The target was a bacterial DUF4351 domain-containing protein.

Target sequence: MTLDPIIESGMTFGPYPEGHCFYIENSQTYQAIQSDMKMAEFLLLRDPNRSLIWIVEAKSSSPRPETQPNFDEFIQEICDKLTNALTLCIATCLKRHASTYDELPVFFQSLALEKTDFRLILVIQGHQDSWLPPLQDALKKALKPTVKIWKLSPTSVVVMNDKMARDIGLIQ

Starting minibinder sequence: MSPEKRRRVNRSLSRMGAKYRRQAESLDAEGAAGYLYHLKVWTAVVHDLTAEQVDRAVARNGPARRLAELVERKARQ

Structure prediction before any mutation:
């Protein structure tokens, strides 16, 4: 597990097994880039036997789909955060950020990248179950280029609320 | 997949399938397809299944299959 849980958007994530969680948003690697670059919260090696990484963004609310341009801007923000986290994580694994490489958790350092798969996750605290399918559909559409480029599973884009996240042990 | 896991998957699909079918009835084809898709994604996540395993499980589960059939009907209209 991580040494400390991650508290984001009113939810307590983890603690996770040591070496399995890369708190990228709070990392020296991300801080050194210095920009208006949007970043997801953390990456989690969910199943070490399968090399599956969950890339997690947390939000406390979402605009309704009818509320434009706020909804489209919200979806684009999440898309950017998840995509940037994927790209930076892989760049770090490839030692493109050599001076902060030791920050990368041990099981990320030993990944067989060609066999590693990803899920792109949005967790929204307090979101009603019936509001999830429209939000997931919008995020899936925005992430379609990323899913195609990385050859991700058809089920790789996931939107859940805090109740669902708790049911699978992602949050306390 | 173990018999216990198969039972858990079937219970989850039955509950979600019935609930999502009710919500999808008033939607157009795209909206209804979105509910079926979310059900499949969540089933894959919760039970650590491949997309192919989920498709087979949906086909074998009464309530989830009826949601899939509703989606197909709306797509033909």
């Amino acid at each position: 597990m991580t040494l400390d849980p991650i508290i984001e958007s009113g939810m307590t994530f983890g603690p996770y097994p040591e070496g399995h969680c890369f708190y990228i948003e709070n990392s020296q690697t991300y801080q050194a880039i210095q920009s208006d670059m949007k970043m997801a919260e953390f990456l989690l090696l969910r199943d070490p036997n399968r090399s599956l990484i969950w890339i997690v963004e947390a939000k406390s609310s979402s605009p309704r789909p009818e509320t434009q341009p706020n909804f489209d801007e919200f979806i684009q923000e999440i898309c950017d955060k998840l995509t940037n986290a994927l790209t930076l994580c892989i760049a770090t694994c490839l030692k493109r950020h050599a001076s902060t490489y030791d920050e990368l958790p041990v099981f990320f350092q030993s990944l067989a990248l060609e066999k590693t798969d990803f899920r792109l996750i949005l967790v929204i605290q307090g979101h009603q179950d019936s509001w999830l399918p429209p939000l997931q559909d919008a995020l899936k559409k925005a992430l379609k280029p990323t899913v195609k480029i990385w050859k991700l599973s058809p089920t790789s884009v996931v939107v859940m609320n805090d109740k669902m996240a708790r049911d699978i042990g992602l949050i306390q | 997949m173990s018999p216990e896991k198969r039972r858990r998957v079937n219970r989850s699909l039955s509950r979600m399938g019935a609930k999502y079918r009710r919500q999808a009835e008033s939607l157009d084809a795209e909206g209804a397809a979105g509910y079926l898709y979310h059900l499949k994604v969540w089933t894959a996540v919760v039970h650590d299944l491949t997309a192919e395993q989920v498709d087979r499980a949906v086909a074998r589960n009464g309530p989830a299959r009826r949601l899939a059939e509703l989606v197909e009907r709306k797509a033909r209209q």

Binding was never measured; all structures and outcomes here are computational predictions.

## Step 1: G62P

There was reason to expect that G62P left binding about as strong as before. Neither glycine nor proline at this site in the binder's fourth helix made lasting contact with the target. The starting design remained the parent sequence, the best so far and the basis for the next mutation.

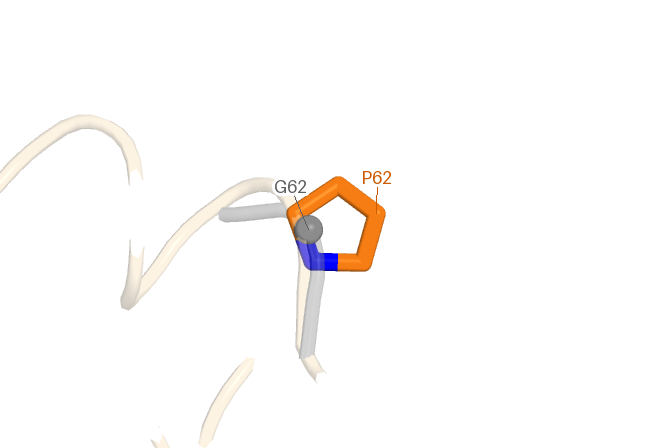
G62P, with the old side chain gray and the new one orange; target residues, blue in close-ups, are too distant to appear. These views use one predicted model apiece and draw its polar contacts as dashes; the text goes by what most predictions agree on, which may be fewer bonds.

## Step 2: D48Y and A51I

D48Y with A51I brought essentially no predicted change from the parent sequence. In a binder loop, D48 had formed a salt bridge with target R50 while lying near the like-charged D47. Tyrosine instead packed against target R46, D47, R50 and L52, while binder position 51 switched from target P154 to T155. These exchanges may have balanced out, and neither was kept.

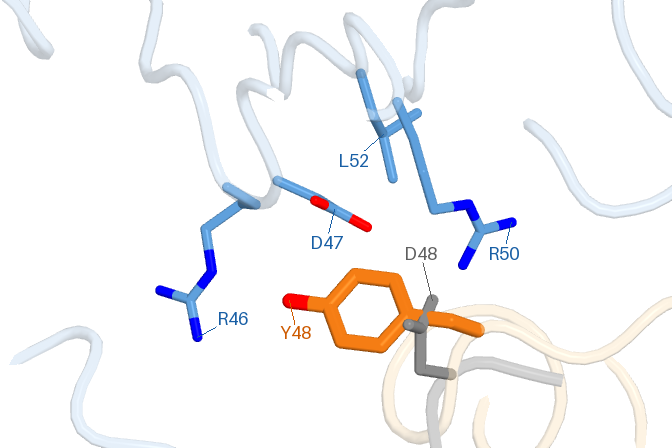
D48Y beside target R46, D47, R50 and L52.

## Step 3: Q23T and D48W

According to the prediction, the Q23T and D48W variant bound worse than the parent sequence. Tryptophan lay against target R46, D47 and L52 but, unlike tyrosine, did not engage R50. Threonine gave up a glancing contact with target S130. Either loss could have mattered, and both mutations were dropped.

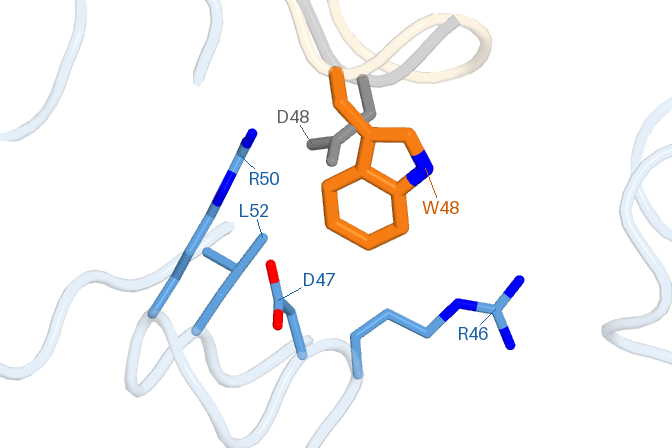
D48W with target R46, D47, R50 and L52.

## Step 4: A44T

With A44T in place, the binder was expected to bind worse. A44, in its second helix, had rested against target T155, whereas threonine found no stable partner. Binder W42 also lost target M160 and I168, suggesting that the larger, branched side chain disturbed the helix's fit. Alanine stayed.

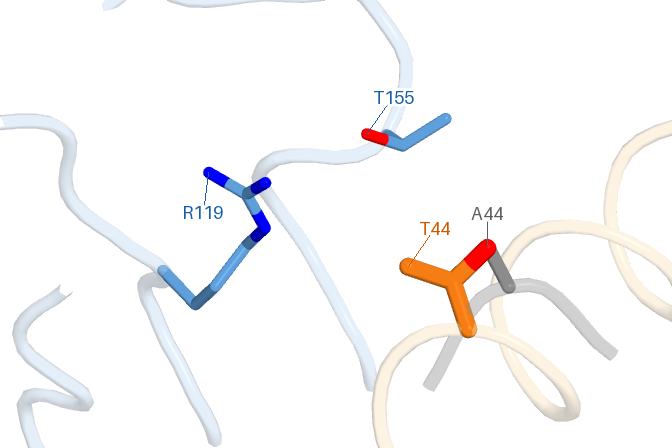
A44T near target R119 and T155.

## Step 5: A44L and D48L

There was reason to expect weaker binding from A44L with D48L. Binder L44 only grazed target R119 and T155, and L48 surrendered the salt bridge to target R50 without replacing it. This fitted a preference for a small residue at 44, although the two effects could not be separated. Neither mutation was retained.

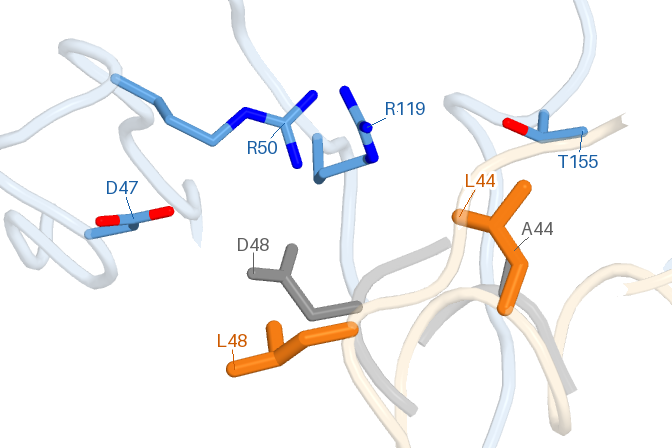
A44L and D48L with target D47, R50, R119 and T155.

## Step 6: Y37T

Y37T was a predicted regression from the parent sequence. The binder's tyrosine had packed against target K140 and hydrogen-bonded to the backbone of P154. Threonine, probably too short to span these sites, merely brushed target Q136. The binder shifted, its W42 and A44 lost packing, and the mutation was discarded.

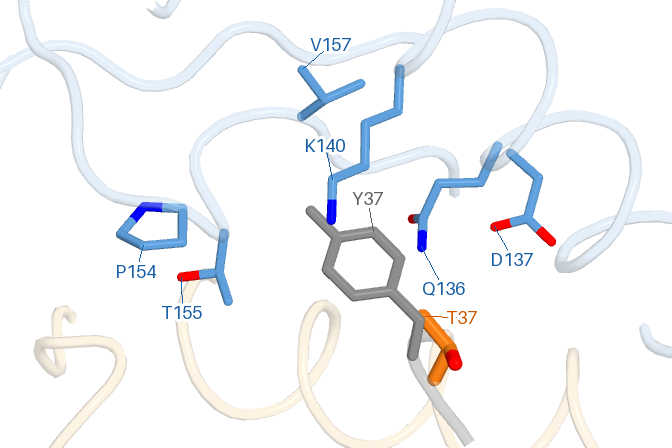
Y37T among target residues including Q136, K140 and P154.

## Step 7: Y35W and H38F

According to the prediction, the Y35W and H38F variant bound better than the parent sequence. Binder position 35 traded a hydrogen bond to the backbone of target S130 for packing against D129 and S130, while keeping P133. Position 38 gave up its hydrogen bond to the backbone of target V159, kept L132, P133 and Q136, and added M164.

Broader nonpolar contact apparently outweighed the lost hydrogen bonds, though neither mutation could be credited alone. Both entered the parent sequence.

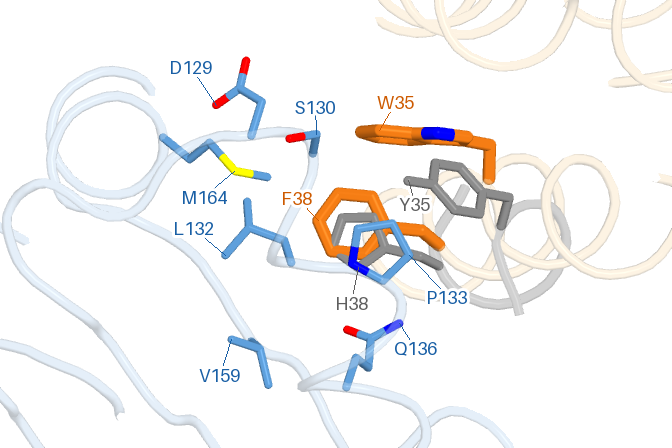
Y35W and H38F with target D129, S130, L132, P133, Q136, V159 and M164.

## Step 8: L27E

With L27E in place, the binder was expected to bind better. Neither residue at this loop position held a target contact, so direct interactions did not explain the gain. Elsewhere, binder A44 gained a backbone hydrogen bond to target R119, and some packing contacts came and went. Glutamate may have suited the loop better and acted indirectly. It was carried forward.

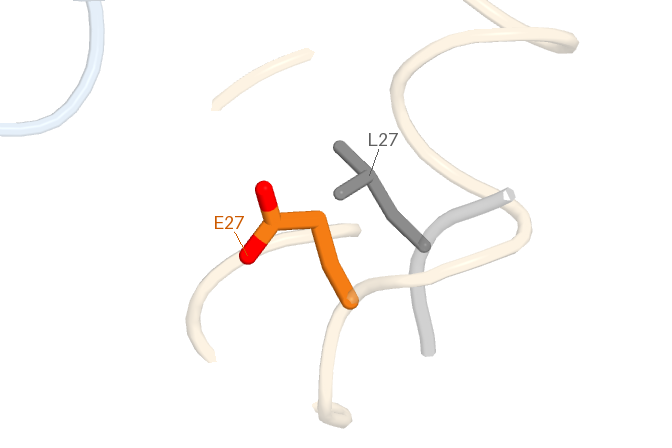
L27E, with no target residue near enough to show.

## Step 9: V9I and Y37R

There was reason to expect that V9I with Y37R made binding far weaker. The variant could not be placed reliably on the target, so its contacts were unknown. Binder V9 had made no lasting contact, whereas Y37 had engaged target Q136, K140 and P154. Arginine's positive charge near K140 was a plausible but unproven cause. Both mutations were dropped.

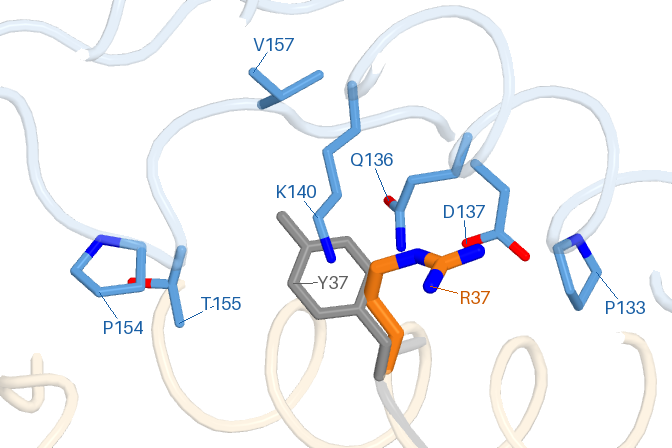
Y37R, overlaid on the earlier design's pose, near target Q136, K140 and P154.

## Step 10: V41I

V41I was a large predicted regression from the parent sequence. Binder V41 had nestled against target Q136, T155 and V158, but isoleucine retained only T155. Although chemically conservative, the mutation added a carbon for which this site apparently had no room. Valine stayed.

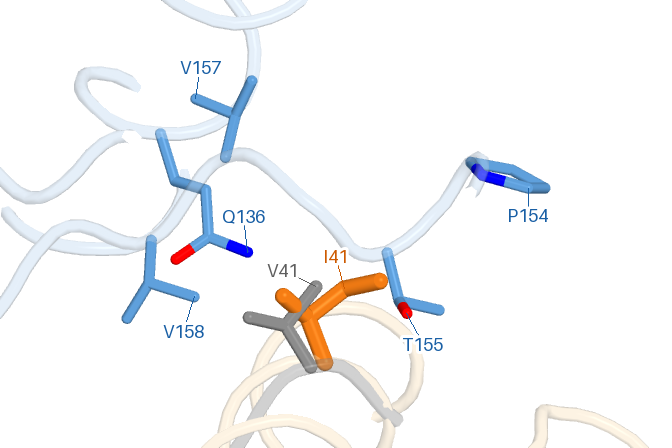
V41I among target residues including Q136, T155 and V158.

## Step 11: V9T

According to the prediction, the V9T variant bound much like the parent sequence. Valine and threonine are similar in shape, and neither engaged the target steadily from this site in the binder's first helix. The mutation was not adopted.

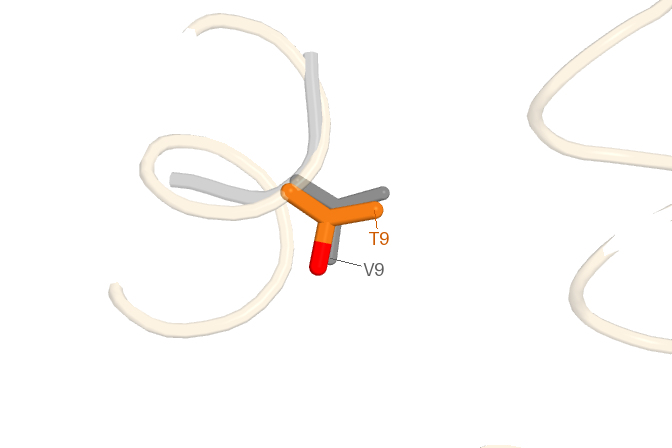
V9T, with no target residue close enough to draw.

## Step 12: W35A and F38V

With W35A and F38V in place, the binder was expected to bind far worse. Alanine lost tryptophan's contacts with target S130 and P133. Valine touched target D129 and M164 but no longer L132, P133 or Q136. The binder shifted, and its Y37 let go of target K140 and P154. Together the aromatic side chains seemed to anchor the helix, and both were preserved.

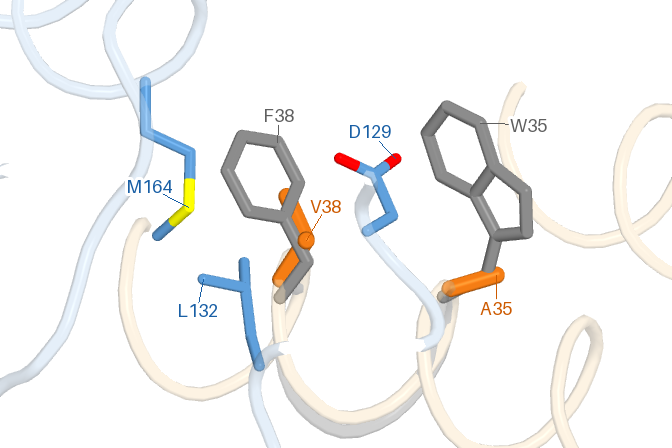
W35A and F38V, with the old binder overlaid on the new pose, near target D129, L132 and M164.

## Step 13: V41Q and D48E

There was reason to expect much weaker binding from V41Q with D48E. Glutamine hydrogen-bonded to the backbone of target V157 but lost valine's packing against Q136 and V158. Glutamate touched target L52 and stayed near the negative D47, yet lost the salt bridge to R50. Either longer side chain may have fitted poorly, and neither was kept.

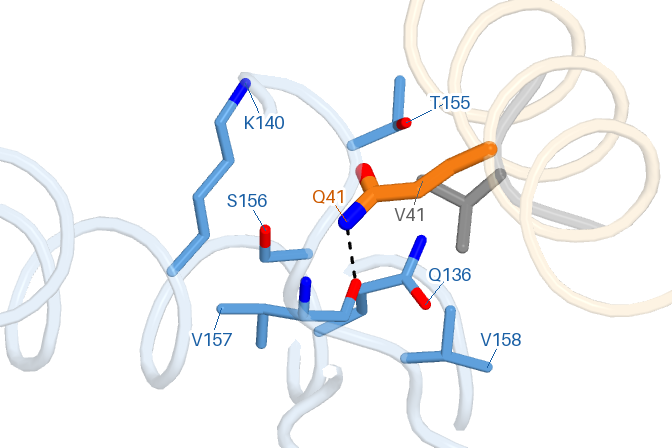
V41Q among target residues including Q136, T155, V157 and V158.

## Step 14: V46K

V46K was a predicted improvement on the parent sequence. Binder V46 had only skimmed target I168, whereas lysine packed against it and formed a salt bridge with D167. Lysine's hydrocarbon stem and charged tip probably suited these adjacent nonpolar and acidic residues. The mutation joined the parent sequence.

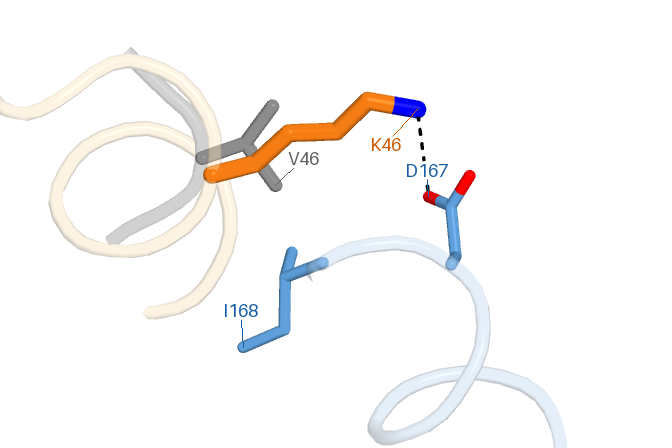
V46K beside target D167 and I168.

## Step 15: A51H

According to the prediction, the A51H variant bound about as well as the parent sequence. Histidine, in the binder's third helix, rested against target P154 just as alanine had. The larger side chain found no additional partner and was not adopted.

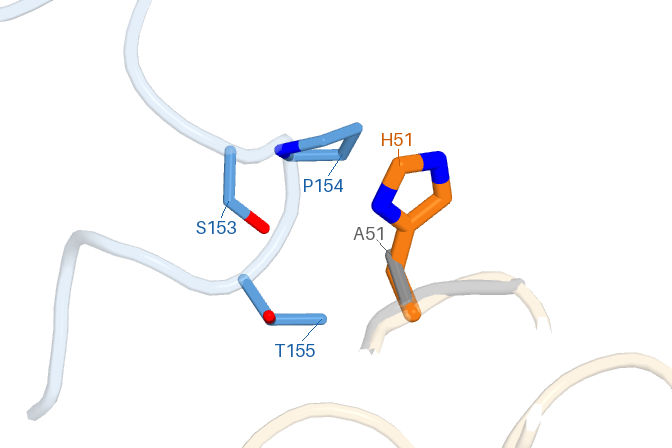
A51H near target S153, P154 and T155.

## Step 16: F38H and K46Q

With F38H and K46Q in place, the binder was expected to bind worse. Histidine recovered its hydrogen bond to the backbone of target V159 and touched Q136, but lost M164. Glutamine replaced the salt bridge to target D167 with a hydrogen bond and lost I168. Either move away from nonpolar contact, or the missing charge, could have contributed. Both mutations were dropped.

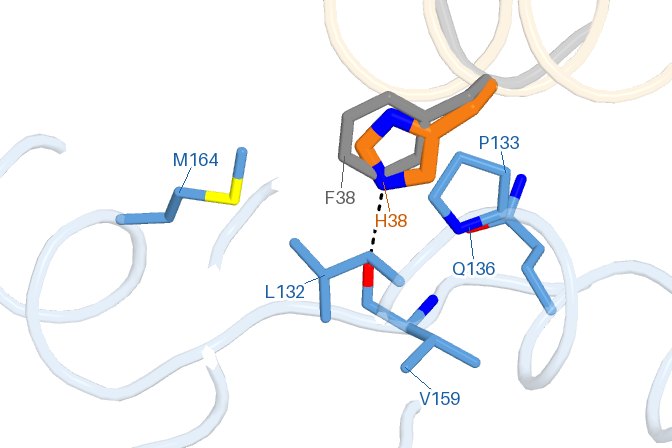
F38H with target L132, P133, Q136, V159 and M164.

## The resulting design

The best design carried L27E, Y35W, H38F and V46K. It was predicted to bind far better than the starting sequence, with a confidently modelled interface.

Final sequence: MSPEKRRRVNRSLSRMGAKYRRQAESEDAEGAAGWLYFLKVWTAVKHDLTAEQVDRAVARNGPARRLAELVERKARQ

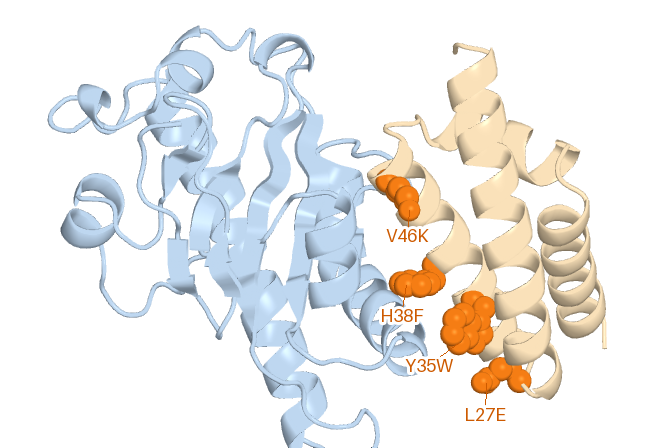
The whole final complex, with the target pale blue, the binder pale orange and side chains that differ from the start as orange spheres.

The predictions favored an interface carried by the binder's second helix. The aromatic pair W35 and F38 covered target S130, L132, P133 and M164, while Y37 supplied a ring against target Q136 and K140 and a hydrogen bond to the P154 backbone. Compact V41 and A44 fitted against target T155, and a long, positive side chain at 46 matched target D167 and I168.

Binder W42 and V45, never mutated, provided hydrophobic packing around target M160 and V158, respectively. Binder E30, also untested, formed a salt bridge with target K141, as D48 did with target R50. Glutamate was favored at binder position 27 without direct contact, while V9T, A51H and G62P made little difference.

The predictions argued against enlarging binder positions 41 or 44, shortening Y37, or shrinking 35 and 38 together. Replacing D48 never brought a gain, and variants that acquired a hydrogen bond to the target's backbone at the expense of nonpolar packing fared worse.